The target is a TOBE domain-containing protein from Vulcanisaeta.

Target sequence: MLDRETRDRIMLILRELPGRYGITVVHVTHDWDEAYSLADRVYVMSVGKIIEEGEPEQVFNRPRSVFTARFLGFQNIIRGIARGDLVIINNEVELSINGNADGEVYVCIRPEWIRVMPYGGIDVKNQNVLMGVVNEVIRSRIGYQLSVSVSKDLVLTALSATAFKPGDKVLLVIPRESIHVIGVNNAVKM

Starting minibinder: PPFFPFRFGKNVRPLPFDSRGMTPEEREAAIRAALDEVSRLLRDSDDDDEVVLVVVIYPPSSS

Co-folded model of the target and the binder:
């Protein structure tokens, strides 16, 4: 792997050359930040096949396949039933979404797009709010990764800037815009 | 001939090409040919299970 300084220099050059010489560049990378920053178009490839393609913002934030979602950091991928602007998980958890869907879906949520609050500090209107109990805590450079039991059969991963302990009751606030939905029967249709 | 000014990541070379004067269809065909080449190189590599991002960077022209 290239070191960071060398990679940063290569990124600057790749930004300049197409404009300076009127060339188009096709480049392979494993670095999400490079791809998001440099690309006008992104292809996700596995075993020599194109899994998905599109503009960086769509591919990274609204992937059309569960494979892409999982690869790009949507650690919460959960089956549910969509009915308009609602998704029902395990017949017990109801989430409001932006847009409309019907039928079996995957709900895809990045851990960093879930806000974690101590239980009892509620005041969030017009947002999805789920109560849960912290199972595990993993410390990292960017915060604390929490495994949170919302129900017996539903565990969500969330990223918190503040520490919690196993056993703590928390509220998970999940904005509608943070929920990406992929149809089970139409996973590659979009 | 300076057609690959940079290497990046794996031993799969960037595929620059002169896109000035191409129609959109011609440019798209060239991109697909480049993707076919990348696909071939990845299948020939030692790591068959690798997932990669292939980025396309256009010249900023065009309005």
């Amino acid at each position: 792997m290239l070191d960071r300084e060398t990679r940063d220099r290569i990124m600057l050059i790749l930004r300049e050359l197409p404009g300076r010489y009127g060339i188009t560049v096709v480049h392979v990378t494993h670095d999400w930040d490079e791809a998001y920053s440099l690309a006008d178009r992104v292809y996700v490839m596995s075993v020599g096949k194109i899994i998905e393609e599109g503009e960086p913002e769509q591919v990274f934030n609204r992937p059309r396949s569960v494979f892409t979602a999982r690869f790009l950091g949507f650690q919460n991928i959960i089956r549910g039933i969509a009915r308009g602007d609602l998704v029902i998980i395990n017949n017990e958890v109801e989430l409001s979404i932006n847009g409309n869907a019907d039928g079996e879906v995957y709900v895809c949520i990045r851990p960093e797009w879930i806000r974690v609050m101590p239980y009892g500090g509620i005041d969030v209107k017009n947002q999805n709010v789920l109560m849960g109990v912290v199972n595990e805590v993993i410390r990292s450079r960017i915060g604390y990764q929490l495994s949170v039991s919302v129900s017996k059969d539903l565990v969500l991963t969330a990223l918190s800037a503040t520490a919690f302990k196993p056993g703590d009751k928390v509220l998970l606030v999940i904005p509608r815009e943070s929920i990406h939905v992929i149809g089970v029967n139409n996973a590659v249709k979009m | 001939p300076p057609f690959f000014p940079f290497r990046f990541g794996k031993n799969v070379r960037p595929l620059p090409f002169d896109s000035r004067g191409m129609t959109p269809e011609e440019r798209e065909a060239a991109i697909r040919a480049a993707l076919d080449e990348v696909s071939r190189l990845l299948r020939d590599s030692d790591d068959d299970d690798e997932v990669v991002l292939v980025v396309v960077i256009y010249p900023p022209s065009s309005s």

Nothing here has been measured in a lab: the structures and every effect on binding are a model's predictions.

The first step changes the binder's phenylalanine 17 to valine, and predicted binding is about the same. Either residue, sitting in the binder's second strand, makes a backbone hydrogen bond with the target's Thr24 and rests against it. The aromatic ring seems dispensable, but the starting design remains the parent, the best design so far, on which the next swap is made.

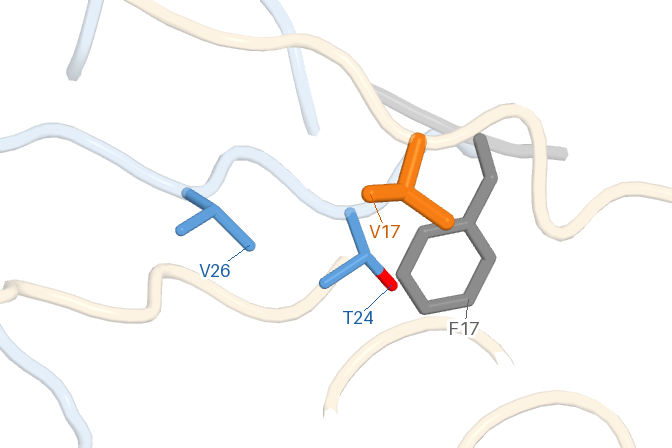
Phenylalanine 17 to valine beside the target's Thr24 and Val26, with the old side chain gray, the new one orange and target residues blue. Here and below, any dashes link polar atoms that lie close in one sampled model; the text goes by what most predictions agree on, which may be fewer bonds.

When tyrosine 58 to arginine is introduced, the modeled complex is weaker. In the loop after the third strand, Tyr58 lies against the target's Thr24 and Asp40 and hydrogen-bonds to Arg41. Arginine keeps only a bond from its backbone to Asp40, and the salt bridge from binder Glu28 to target Arg41 also disappears. Losing the ring's packing and bringing a positive charge near Arg41 may both hurt. The parent keeps tyrosine.

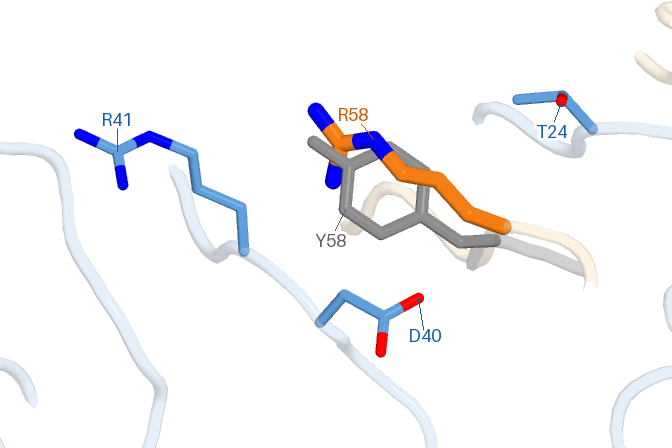
Tyrosine 58 to arginine, with the target's Thr24, Asp40 and Arg41.

The model suggests that serine 39 to threonine, in the binder's helix, hardly changes binding. Threonine still touches the target's Gly48 but gives up serine's hydrogen bond to its backbone, which apparently counts for little. The swap is set aside.

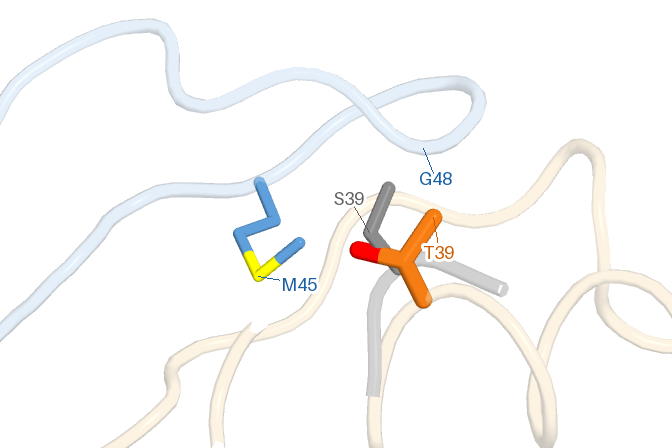
Serine 39 to threonine, with the target's Met45 and Gly48.

The predicted effect of proline 16 to leucine is favorable. Proline only grazes the target from the second strand, whereas leucine settles against the target's Ile23 and Val25. Covering these hydrophobic side chains probably explains the gain, and leucine also suits a strand better than proline does. Binder Tyr58 loses touch with target Thr24, yet this design becomes the parent.

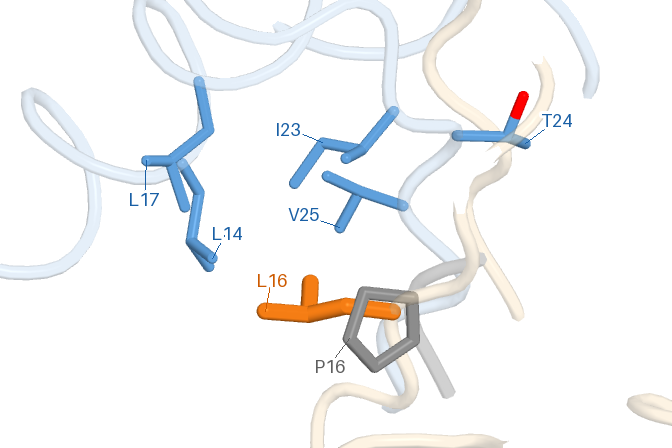
Proline 16 to leucine, with the target's Leu14, Leu17, Ile23, Thr24 and Val25.

With asparagine 11 to glutamine, leucine 16 to aspartate and valine 56 to leucine, the binder is expected to hold the target less tightly. Position 11 makes no lasting contact either way, and Leu56 in the third strand adds packing against the target's Val26 and Arg41. Asp16 leaves target Ile23 and hydrogen-bonds to the backbone of Val26, while binder Leu15 loses its own backbone bond there. A charge on this hydrophobic patch is a plausible culprit, though the swaps cannot be separated. None is kept.

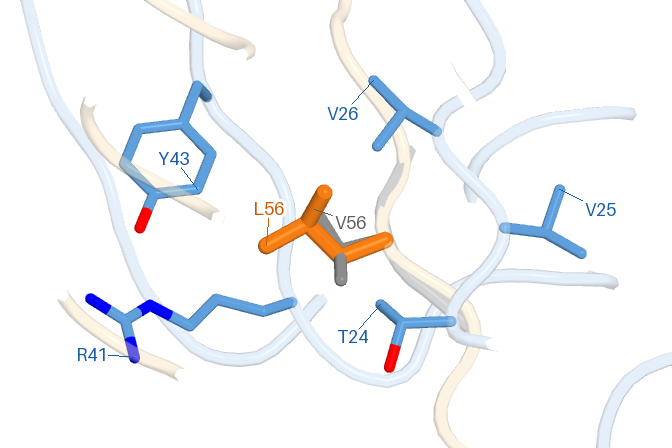
Valine 56 to leucine, with the target's Thr24, Val25, Val26, Arg41 and Tyr43.

Modeled binding after aspartate 18 to proline is essentially unchanged. At this end of the second strand, both residues just brush the target's Gly22 and Ile23. Next door, binder Ser19 loses a hydrogen bond to the backbone of target Gly22 while binder Arg20 gains one to that of Gly19, perhaps an even trade. The parent stays.

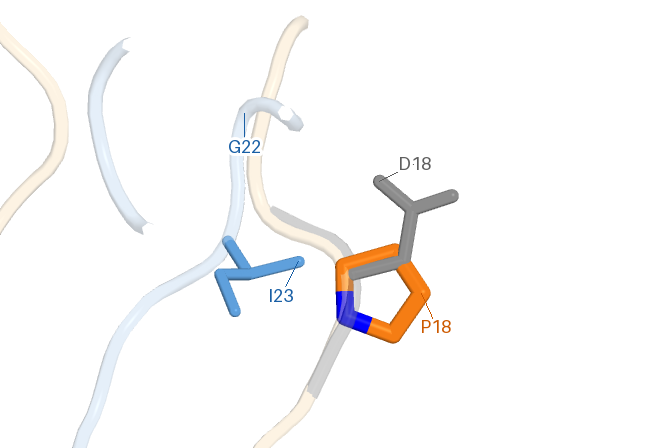
Aspartate 18 to proline, with the target's Gly22 and Ile23.

When arginine 20 to asparagine is introduced, the predicted complex is much the same. This loop residue still leans on the target's Gly22, exchanging a backbone bond with it for a hydrogen bond to the backbone of target Tyr21. Arginine's charge appears unnecessary here, but the swap offers no reason to change parents.

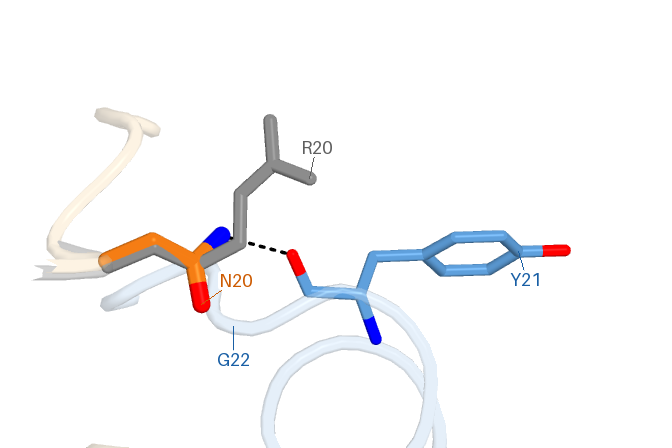
Arginine 20 to asparagine, with the target's Tyr21 and Gly22.

The model suggests that phenylalanine 17 to leucine with glutamate 28 to alanine leaves binding about where it was. Leu17 preserves the backbone bond and packing with the target's Thr24. Ala28, in the helix, gives up the salt bridge to target Arg41, while binder Ile31 and Tyr58 move against Thr24. The bridge is either minor or compensated for, and the pair is not carried forward.

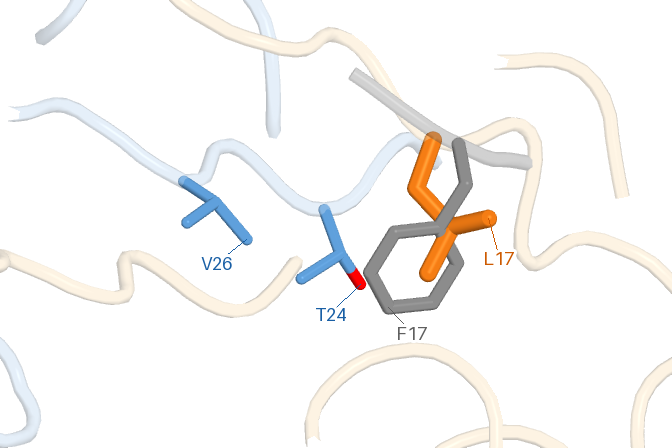
Phenylalanine 17 to leucine, with the target's Thr24 and Val26.

The computed effect of valine 12 to glutamate together with proline 14 to leucine is favorable. Both sit in the second strand. Where Val12 scarcely reaches the target's His27, Glu12 forms a salt bridge with Arg7 and hydrogen bonds with His27 and Thr29, despite the like charge of target Glu34 nearby. The binder's new Leu14 keeps proline's contact with His27 and adds the target's own Leu14. Between them, binder Arg13 gains a backbone bond with target Val28, extending the strand pairing. Either swap or both could be responsible, and both enter the new parent.

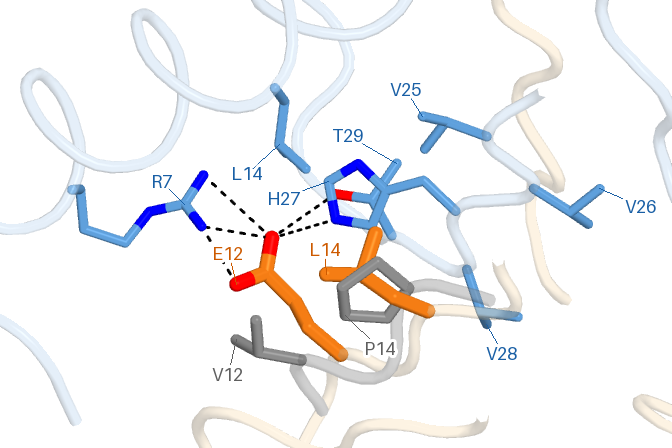
Valine 12 to glutamate and proline 14 to leucine, with the target's Arg7, Leu14 and Val25 through Thr29.

With phenylalanine 8 to leucine, serine 39 to alanine and valine 55 to serine, the binder is predicted to grip the target far more tightly. Leu8, in the first strand, loses phenylalanine's packing on the target's Leu2, Arg7 and Ile10, and position 39 remains at the fringe. Ser55 keeps the third strand's backbone bond with target His27 but no longer presses on Ala35 and Ala39. Elsewhere, binder Val56, Tyr58 and Arg20 gain contacts with target Val26, Thr24 and Gly22, respectively, and binder Glu12 is no longer close to target Glu34. Smaller side chains may let the binder seat better, but the contacts do not clearly explain so large a gain. All three swaps pass into the parent.

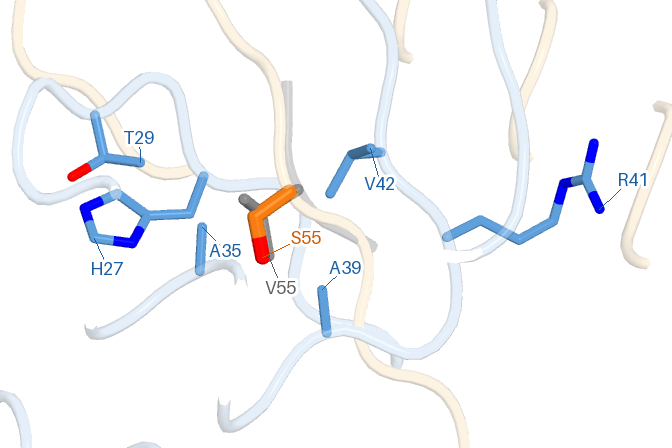
Valine 55 to serine, with the target's His27, Thr29, Ala35, Ala39, Arg41 and Val42.

Predicted binding after leucine 15 to glutamate is far weaker. The second strand's backbone bond with the target's Val26 survives, but the binder's helix loses Ile31's packing on target Tyr43 and Arg32's salt bridge with target Glu53. A charge beside hydrophobic Val26 may be costly and may unsettle the helix, although the residue's own contacts show no change. Leucine stays.

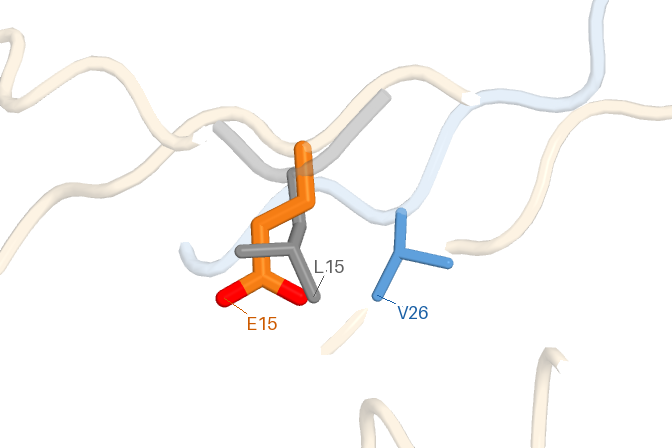
Leucine 15 to glutamate, with the target's Val26.

When leucine 15 to isoleucine is introduced, the modeled complex is about as tight as the parent's. The backbone bond with target Val26 holds and no other contacts shift. Set beside glutamate, this suggests that the position needs hydrophobic character more than leucine's exact shape. The parent is unchanged.

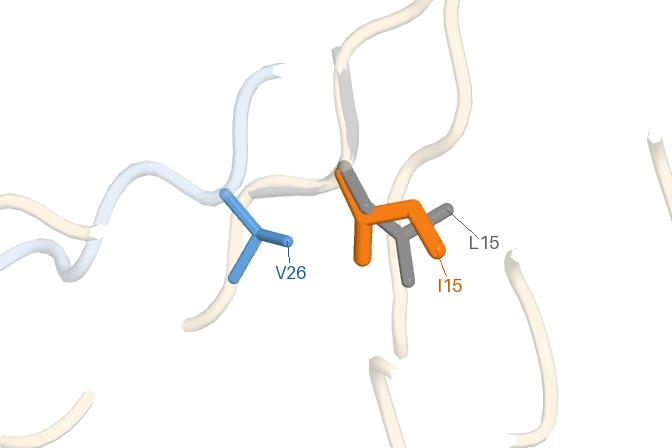
Leucine 15 to isoleucine, with the target's Val26.

The model suggests that combining glycine 9 to methionine, arginine 32 to methionine and serine 55 to aspartate loosens binding. Met9 reaches the target's Arg7 as binder Glu12 stops packing against it, and Met32 trades the salt bridge with target Glu53 for contact with Ile50. Asp55 adds a hydrogen bond to target His27 but pushes a carboxylate against Ala35 and Ala39. Burying that charge or losing the bridge could outweigh the added contacts. All three are dropped.

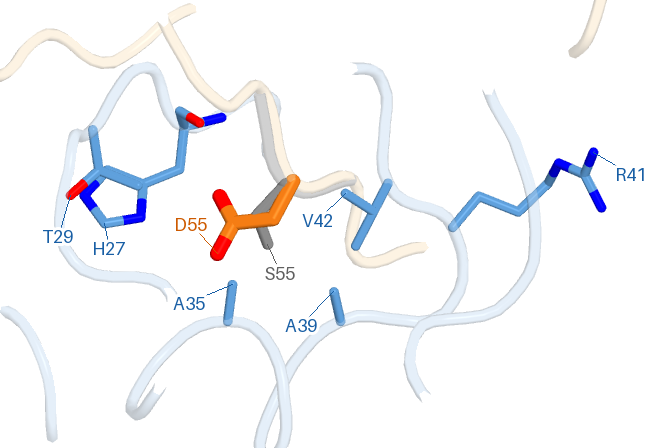
Serine 55 to aspartate, with the target's His27, Thr29, Ala35, Ala39, Arg41 and Val42.

The predicted effect of leucine 8 to asparagine, glutamate 12 to aspartate and tyrosine 58 to phenylalanine is strongly detrimental. Asn8 touches the target's Ile10, and Phe58 retains tyrosine's contacts while adding packing on target Arg41. Asp12, one carbon shorter than glutamate, loses both the salt bridge to target Arg7 and the hydrogen bond to His27. That shorter reach is a likely cause, though it is not tested alone, and binder Arg32 also loses its bridge to target Glu53. The parent stands.

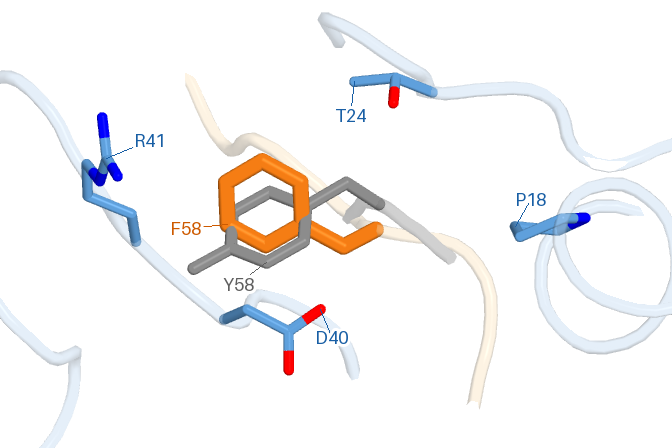
Tyrosine 58 to phenylalanine, with the target's Pro18, Thr24, Asp40 and Arg41.

With leucine 14 to isoleucine and leucine 15 to tyrosine, the binder is expected to bind less tightly. Both add packing, Ile14 on the target's Val25 and Tyr15 on Val26 and Val28. However, binder Arg20 loses its backbone bond with target Gly22, and the bridge from binder Arg32 to target Glu53 breaks. The new shapes may shift the binder at the expense of contacts farther away. Neither swap is kept.

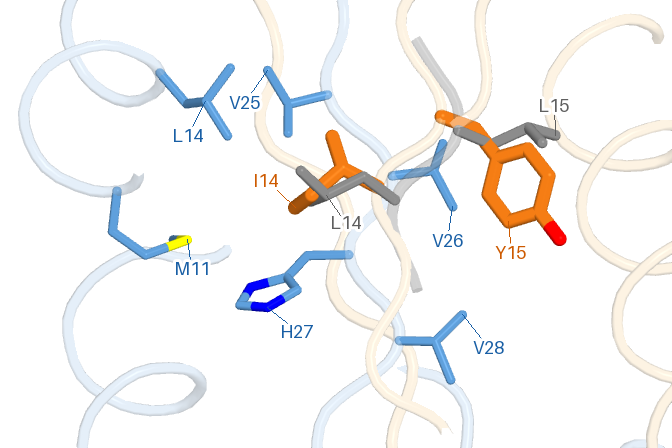
Leucine 14 to isoleucine and leucine 15 to tyrosine, with the target's Met11, Leu14 and Val25 through Val28.

Computed binding after phenylalanine 17 to tyrosine and glutamate 50 to aspartate is about the same. Tyr17 meets the target's Thr24 as phenylalanine does, and Asp50, in the loop before the third strand, keeps the backbone bond with target Val47. Backbone bonds can often tolerate such conservative changes, and the parent is retained.

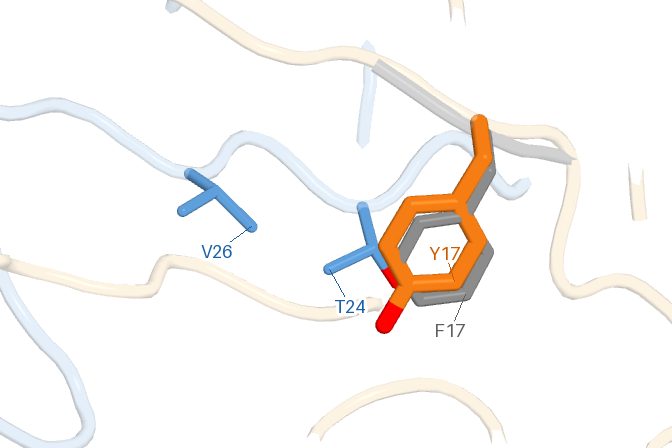
Phenylalanine 17 to tyrosine, with the target's Thr24 and Val26.

The best design overall is that parent, carrying Leu8, Glu12, Leu14, Leu16, Ala39 and Ser55. It is predicted to bind far better than the start, with a confidently modeled interface.

Final sequence: PPFFPFRLGKNERLLLFDSRGMTPEEREAAIRAALDEVARLLRDSDDDDEVVLVSVIYPPSSS

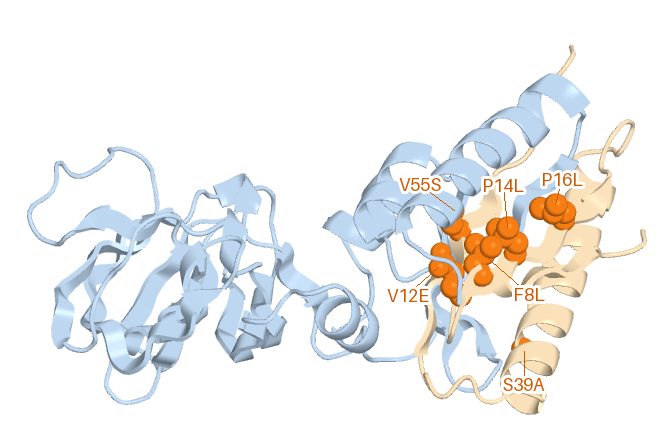
The whole final complex, with the target pale blue, the binder pale orange and side chains that differ from the start as orange spheres.

The predictions favor a binder that completes the target's sheet. Binder positions 13 to 17 pair with the target's Thr24 to Val28, while positions 52 to 57 run between the target's Val25 to Thr29 and Asp40 to Met45. Along the second strand, they favor leucine over proline at 16, leucine or isoleucine at 15, and glutamate at 12, reaching target Arg7, paired with leucine at 14. Position 17 accepts varied hydrophobic or aromatic residues, and 18, 20 and 39 tolerate the swaps tried.

On the third strand, the best model has hydrophobic residues at 51 to 54, 56 and 57, with a small, uncharged serine at 55, though that swap is never isolated. Tyrosine at 58 is favored over arginine. Arg32's bridge to target Glu53 looks worth preserving, since it is missing from every weaker variant of the best design. The clearest things to avoid are glutamate at 15 and arginine at 58, and combined swaps also cast suspicion on aspartate at 12, 16 or 55. Extra contacts alone do not ensure better predicted binding.